Swapping side chains in an antibody Fv against a Streptomyces ANTAR domain-containing protein

Target sequence: MAAAPELEVVQVLADAAALGLQNRRAYTRCRTLSGQLQEALSSRVRIEQAKGMLAERWGVRADQAFVALRQYARRRRLALDRAAGMVIEGAAADAELRREIDEGPEGPAWSPGHQGV

Starting Fv, with VH and VL each numbered sequentially: VH: DVQLQESGPSLVKPSQTLSLTCSVTGDSIARRLNSWIRKFPGNRLEYMGYVDYMGDTNYNPSLKSRISITRDTSKNQYYLDLNSVTTEDTATYYCANRGGEYWGQGTLVTVSA VL: DIVLTQSPATLSVTPGNSVSLSCRASQSVNPILHWYQQKSHESPRLLIKYTTELNSGIPSRFSGSGSGTDFTLSINSVETEDFGMYFCQQRQLNPYTFGGGTKLEIK

Co-folded model of the target and the binder:
């Protein structure tokens, strides 16, 4: 029965190819996820650093500084970590940042616990 | 338009608590920084403190043991309590809002036996 | 606390002339320095915010300048309605503080 042994070999090769493709996809997803986690951690560090810098600069609590940073980013349609980077680099306009504390938000009322975004 | 009005007693005895109310129309205090400032005889201004839109306070350290600023957002009012007053607390008291864009008319409070 | 020193204490000027009022801070407050006018029996009126920004409804003859610790309020062509007290305020660092004021009076 040469046909039966040949069919078994073809099936084994097809199964191996399918497994190879599944392994490539899993590896690619893992690398993508690892990169995304690295970027998220770097972004968080910049945000925390900017919060600390503003809190010290203004004599306010870090959560007050964070609200100001977030409102500044929202008003200018910036990503939060981009705004944080501007604070760290000294490129942010202090008047516009401080305004968020003194004048308050123009949009929906501030809600405690709405962090990270 | 935004208007602020101070109200409360004009005469307070030493050792008592000075209590003032700021009534706000034309804007919601829930979204703003709301502050108290006083002007002593001789034209000296002192920033007493504020309550912000999160409900958190910041007080002048010289007053921290005696001052309380609170608010009632349903009445659109915020309040000043200054404990254990002396004649040195005689001043015109102002409420102000935001970055100082709006002020009340001011109320003179005299502390005298 | 940040101390603001205003000079001169009194400035006499003839209407139509221009003047400059000085505010010096004990440490940097740039750019978070404001200027107020207060006339007799009135509340303070915000003129200039953030060193140079004219508040809504304030005449363009008022302007602010400065940086770091040295700040100036300028009034171009003083009008009779401009006489009164002028205060600077810093909002860089809590507690916020005011200068001692400059009285602008008719010469």
């Amino acid at each position: 029965m040469a046909a039966a042994p040949e069919l078994e070999v073809v099936q084994v090769l097809a199964d191996a190819a399918a497994l190879g493709l599944q392994n490539r996809r899993a590896y690619t997803r893992c690398r993508t996820l690892s990169g995304q986690l690295q970027e998220a951690l770097s972004s968080r560090v910049r945000i925390e650093q900017a919060k600390g810098m503003l809190a010290e600069r203004w004599g306010v609590r870090a959560d007050q500084a964070f609200v100001a940073l977030r409102q500044y980013a929202r008003r200018r349609r910036l990503a939060l970590d981009r705004a944080a980077g501007m604070v760290i680099e000294g490129a942010a306009a202090d008047a516009e940042l401080r305004r968020e504390i003194d004048e308050g938000p123009e949009g929906p009322a501030w809600s405690p616990g709405h962090q990270g975004v | 338009d935004v208007q602020l009005q101070e109200s409360g007693p004009s005469l307070v005895k030493p050792s008592q608590t000075l209590s003032l109310t700021c009534s706000v129309t034309g804007d919601s205090i829930a979204r703003r920084l709301n502050s108290w400032i006083r002007k002593f005889p001789g034209n000296r201004l002192e920033y007493m403190g504020y309550v912000d839109y999160m409900g958190d306070t910041n007080y002048n350290p010289s007053l921290k043991s005696r001052i309380s600023i609170t608010r009632d957002t349903s009445k659109n009012q915020y309040y000043l309590d200054l404990n254990s007053v002396t004649t040195e607390d005689t001043a015109t008291y102002y409420c102000a809002n935001r970055g100082g864009e709006y002020w009340g008319q001011g109320t003179l409070v005299t502390v005298s036996a | 606390d940040i101390v603001l020193t205003q000079s001169p204490a009194t400035l006499s000027v003839t209407p139509g002339n221009s003047v400059s009022l000085s505010c010096r801070a004990s440490q940097s407050v740039n750019p978070i320095l404001h200027w107020y006018q207060q006339k007799s029996h009135e509340s303070p009126r915000l003129l200039i915010k953030y060193t140079t920004e004219l508040n809504s409804g304030i005449p363009s003859r008022f302007s602010g300048s400065g940086s770091g610790t040295d700040f100036t309020l300028s009034i171009n062509s003083v009008e009779t309605e401009d006489f009164g007290m002028y205060f600077c305020q810093q909002r860089q660092l809590n507690p916020y503080t005011f200068g001692g004021g400059t009285k602008l009076e008719i010469k």

All structures and binding outcomes described here were computed, and none was measured in an experiment.

The first candidate carried VH R32N in CDR-H1, where the arginine had formed a hydrogen bond to the backbone of target E103. It was predicted to bind worse than the starting Fv, which remained the working design. The model could not place the candidate reliably, so its contacts were unknown. Asparagine can also donate a hydrogen bond, but it may have been too short to reach the same backbone.

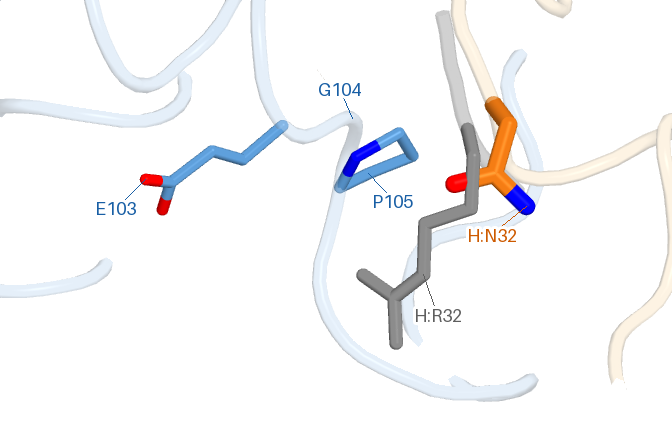
VH R32N near target E103, G104 and P105, with the old side chain in gray, the new one in orange and the target's residues in blue. These views use one predicted model apiece and draw its polar contacts as dashes; only those that persist from model to model count as bonds in the text.

In CDR-H2, VH D52L replaced an aspartate that was hydrogen-bonded to target Q64. Predicted affinity stayed about the same, and the swap was not kept. No dependable pose emerged to show what the leucine did. Since its side chain cannot form hydrogen bonds, the result suggested that the bond to Q64 contributed little on balance.

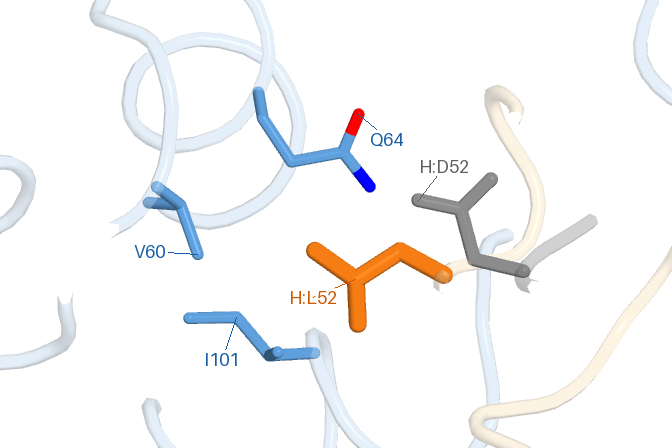
VH D52L with target V60, Q64 and I101.

VH L33Y changed a CDR-H1 leucine that rested against target I101 and D102, at the end of a helix. This swap was predicted to impair binding and was dropped. The candidate's position on the target was uncertain, but a long, rigid tyrosine may have been hard to fit where the smaller leucine had sat.

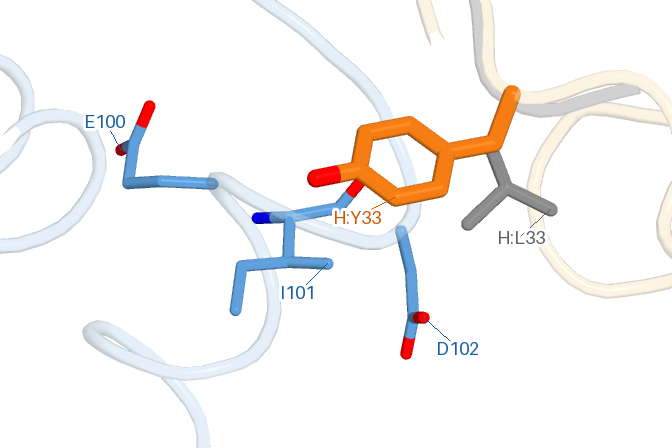
VH L33Y with target E100, I101 and D102, the candidate laid onto the earlier design's pose.

Next came VH D56N in CDR-H2. The aspartate lay against target R61 and formed a salt bridge with it, while also sitting near the negative charge of target D63. Predicted affinity increased sharply, and this candidate became the working design. The asparagine still lay against R61 and now formed a hydrogen bond with D63. Nearby, VH M54 gained contact with D63, VH Y53 moved its backbone hydrogen bond from target E100 to I101, and VH L33 lost touch with I101. A neutral amide probably suited this mixed patch because it turned a repelling neighbor into a partner, which appeared to be worth more than the salt bridge.

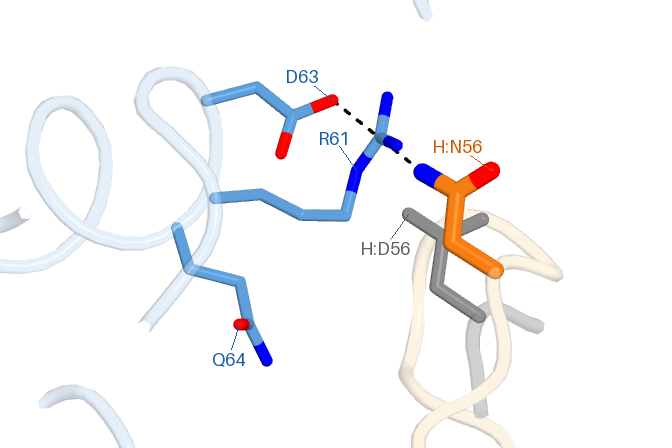
VH D56N with target R61, D63 and Q64.

The following candidate combined VH Y53L + M54N, both in CDR-H2. The tyrosine had touched target V67, G104 and P105 and was hydrogen-bonded to the backbone of I101, while the methionine had touched target D63, Q64 and W110. The modelled interface deteriorated, so neither swap was retained. The leucine reached only V67, and the asparagine merely grazed D63 and V67. VH R31 and R32 picked up contacts with target P105, but VL K49 came near the like charge of target R99. Smaller side chains probably covered this surface less well, although the cost could not be divided between the swaps.

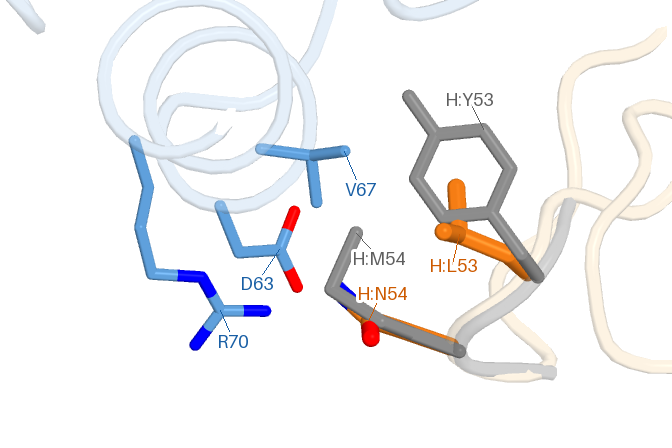
VH Y53L + M54N with target D63, V67 and R70, the old binder laid onto the new pose.

VH G99R put an arginine into CDR-H3 in place of a glycine that only brushed target D102. The candidate was predicted to bind much worse and was discarded. Its pose was too uncertain to interpret. Although a positive charge might seem a match for target D102 and E103, there may have been no room for the side chain, or the loop may have needed a backbone shape that glycine allows.

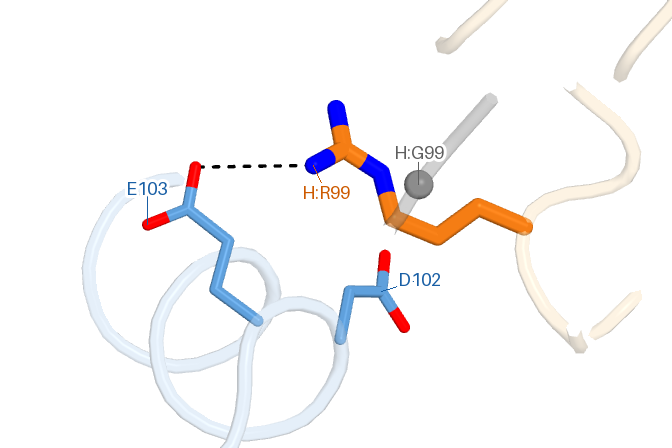
VH G99R with target D102 and E103.

VH Y50T shortened a CDR-H2 residue that, in the working design, formed a hydrogen bond with target Q64. Predicted affinity decreased steeply, and the tyrosine stayed. The model gave no trustworthy placement for this candidate. Threonine also has a hydroxyl group, but holds it much closer to the backbone, so it probably could neither reach Q64 nor fill the space left by the ring.

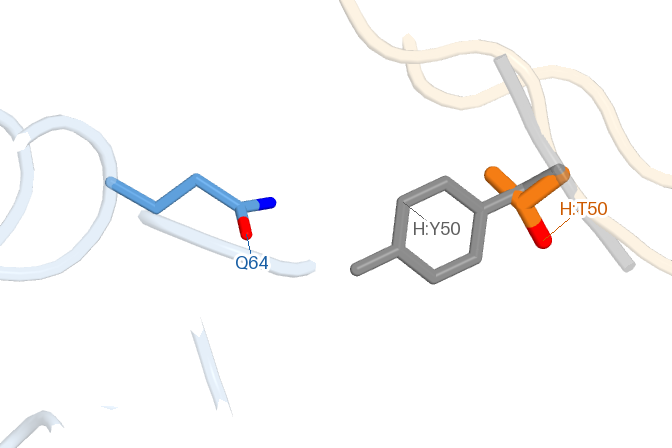
VH Y50T with target Q64.

VH Y53W enlarged the ring that lay against target V67, G104 and P105 and was hydrogen-bonded to the I101 backbone. Predicted binding was essentially unchanged, and the working design kept its tyrosine. The tryptophan preserved the contacts with V67, G104 and P105 and also pressed against target Q64 and I101, but it lacked the hydrogen bond. Broader packing may have offset that loss, which suggested that either large aromatic side chain could serve here.

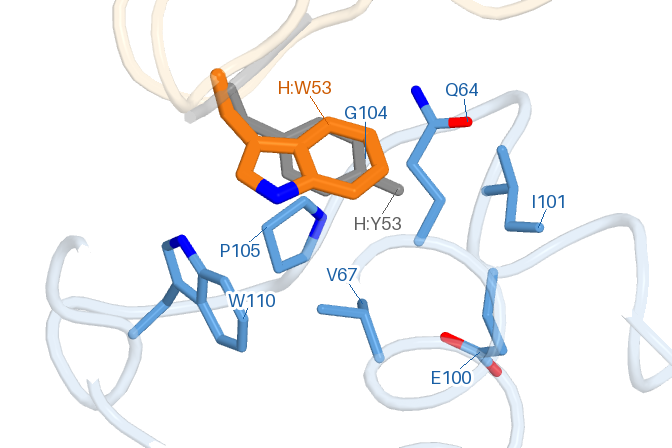
VH Y53W with target Q64, V67, E100, I101, G104, P105 and W110.

VH S28Y + M54L altered CDR-H1 and CDR-H2 together. The serine had no consistent contact with the target, and the methionine touched target D63, Q64 and W110. The pair was predicted to improve binding, and both swaps entered the working design. The tyrosine nestled against A109, W110, H114, Q115 and G116 in the target's C-terminal loop and formed a hydrogen bond to the backbone of S111. The leucine sat against target D63 and V67. VH R31 also gained hydrogen bonds to the backbone of target P108 and G116, while VH D52 lost its bond to Q64. A ring reaching new surface offered a plausible explanation, but neither swap was tested alone, so the gain belonged to the pair.

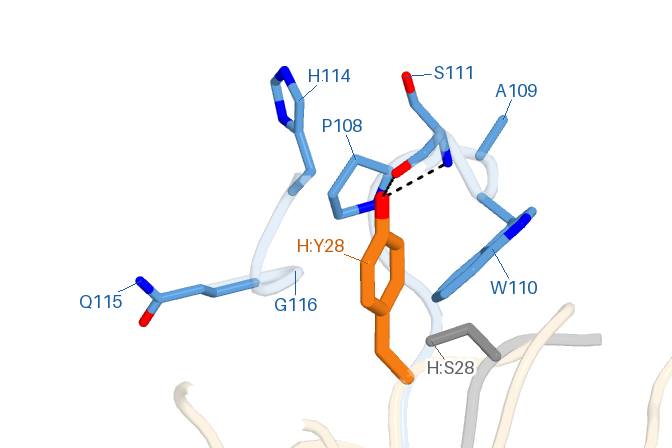
VH S28Y with target P108, A109, W110, S111, H114, Q115 and G116.

In CDR-H3, VH R98Y replaced an arginine that made only glancing contact with target D102. The modelled interface deteriorated badly, and the swap was rejected. No reliable pose was found, and the faint original contact did not explain so large a change. One possibility was that a bulky ring disturbed the CDR-H3 loop where a flexible chain had fitted.

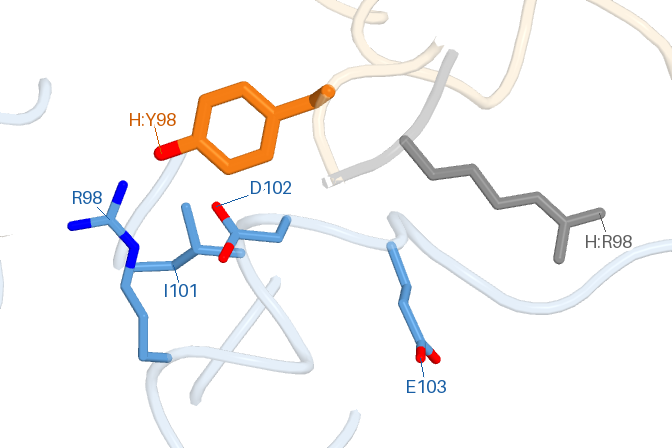
VH R98Y with target R98, I101, D102 and E103, the candidate laid onto the earlier design's pose.

VH Y28S + N56D restored the starting residues at those positions while leaving VH L54 in place. The tyrosine had been lodged in the target loop from A109 to G116, and the asparagine had touched target R61 and was hydrogen-bonded to D63. This candidate was predicted to bind far worse, so the working design stood. The serine had no lasting contact, and VH R31 lost its bonds to target P108 and G116. The aspartate regained its salt bridge with R61 along with its closeness to the like charge of D63. The result agreed with the earlier gain from D56N, but because both positions changed, it did not establish the tyrosine's own share.

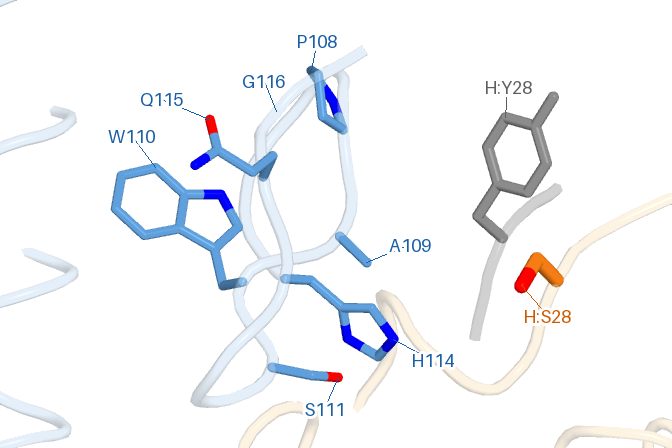
VH Y28S with target P108, A109, W110, S111, H114, Q115 and G116.

Another candidate paired VH G26A + Y53H. The CDR-H1 glycine just skimmed target W110, while the tyrosine touched target Q64, V67, G104 and P105 and was hydrogen-bonded to the I101 backbone. Predicted affinity decreased by a wide margin, and both swaps were set aside. The alanine settled against W110, but the histidine held on to P105 alone. VH L54 also lost contact with target D63, and VH R31 lost its bond to G116. Histidine may have been too small to span the gap between helix and loop, as leucine had seemed to be, although losing the glycine's flexibility could also have contributed.

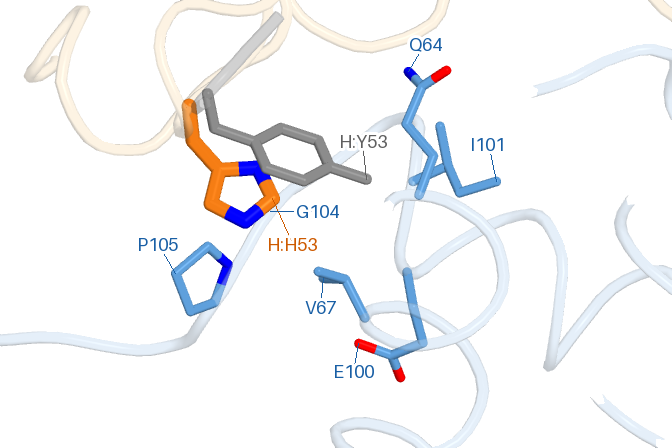
VH Y53H with target Q64, V67, E100, I101, G104 and P105.

VH D27F replaced a CDR-H1 aspartate at the very edge of target W110. The swap was predicted to impair binding severely and went no further. With no credible pose, the contacts could not account for the result. A nearby tryptophan did not ensure useful ring stacking, and the aspartate may instead have helped to shape the loop carrying VH Y28.

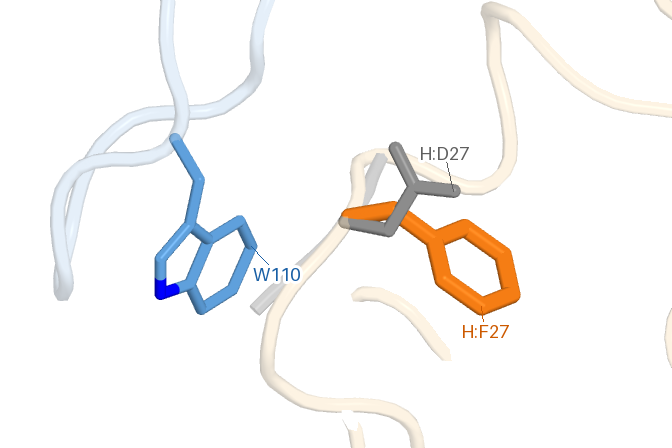
VH D27F with target W110.

VH R98Q returned to the CDR-H3 arginine that lightly touched target D102. The modelled interface was about as good as before, and the arginine was retained. The glutamine made a similarly faint contact with D102. Elsewhere, VH L33 regained contact with target I101, and VH R31 lost its bond to G116. Taken with R98Y, this suggested that a slender, flexible polar side chain mattered more here than a positive charge.

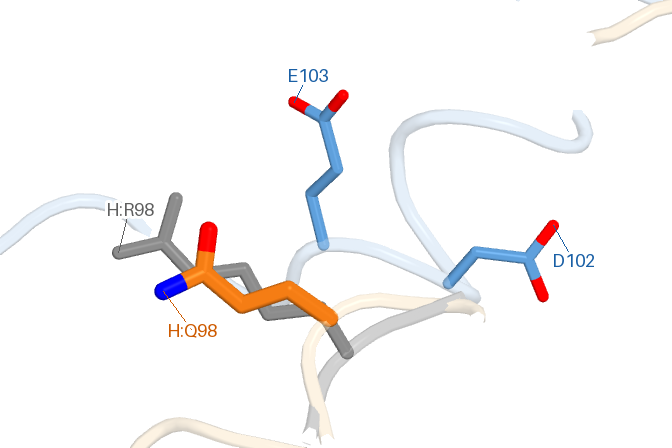
VH R98Q with target D102 and E103.

VH R31W changed a CDR-H1 arginine that ran along target P105, E106 and G107 and formed hydrogen bonds to the backbone of P105, P108 and G116. The candidate was predicted to bind better and became the working design. The tryptophan lay across P105, E106, G107 and P108, keeping only the hydrogen bond to G116. VH Y28 also gained contact with target P108 and a bond to the backbone of H114. Proline rings and exposed glycine backbone offer good surfaces for a flat aromatic group, and that packing probably outweighed the lost hydrogen bonds.

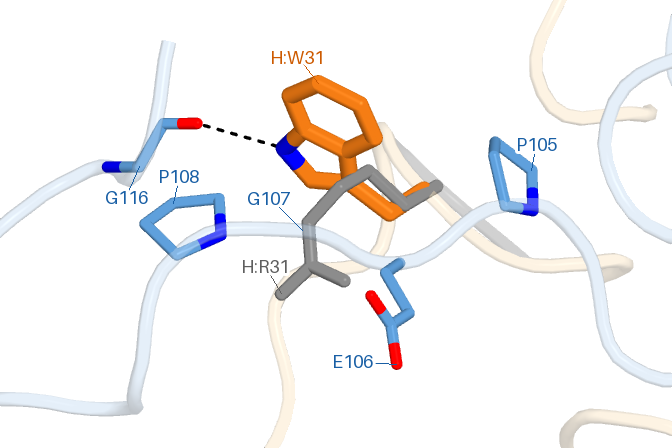
VH R31W with target P105, E106, G107, P108 and G116.

That working design was the best overall, carrying VH S28Y + R31W + M54L + D56N. It was predicted to bind far better than the starting Fv, with moderate confidence in the modelled interface.

Final Fv: VH: DVQLQESGPSLVKPSQTLSLTCSVTGDYIAWRLNSWIRKFPGNRLEYMGYVDYLGNTNYNPSLKSRISITRDTSKNQYYLDLNSVTTEDTATYYCANRGGEYWGQGTLVTVSA VL: DIVLTQSPATLSVTPGNSVSLSCRASQSVNPILHWYQQKSHESPRLLIKYTTELNSGIPSRFSGSGSGTDFTLSINSVETEDFGMYFCQQRQLNPYTFGGGTKLEIK

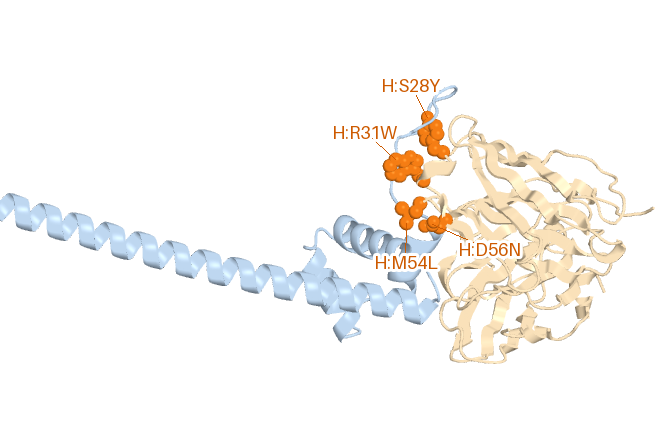
The whole final complex, with the target in pale blue, the binder in pale orange and the side chains that differ from the start as orange spheres.

For this target, the predictions favored large aromatic side chains facing the C-terminal loop: tryptophan at VH 31 over target P105 to P108, and tyrosine at VH 28, introduced together with leucine at VH 54, against target W110 and H114 to G116. They also favored tyrosine or tryptophan at VH 53 between target V67 and P105, tyrosine at VH 50 reaching target Q64, and neutral asparagine at VH 56 beside target R61 and D63. Arginine at VH 32 and leucine at VH 33 were each preferred to the one alternative tried.

VL was never varied, so its preferences remained untested. In the final model, VL I32 and L93 covered target W58, VL Y50 and Y96 engaged target R98, and VL E53 and R91 formed salt bridges with target R99 and D102, respectively.

The predictions argued against a negative charge beside target D63, against shortening VH 32 or 50, and, less directly, against smaller side chains at VH 53. They also disfavored the bulky replacements tried at VH 27, 33, 98 and 99, so added size was favored only where the target's loop offered a surface for it to lie against.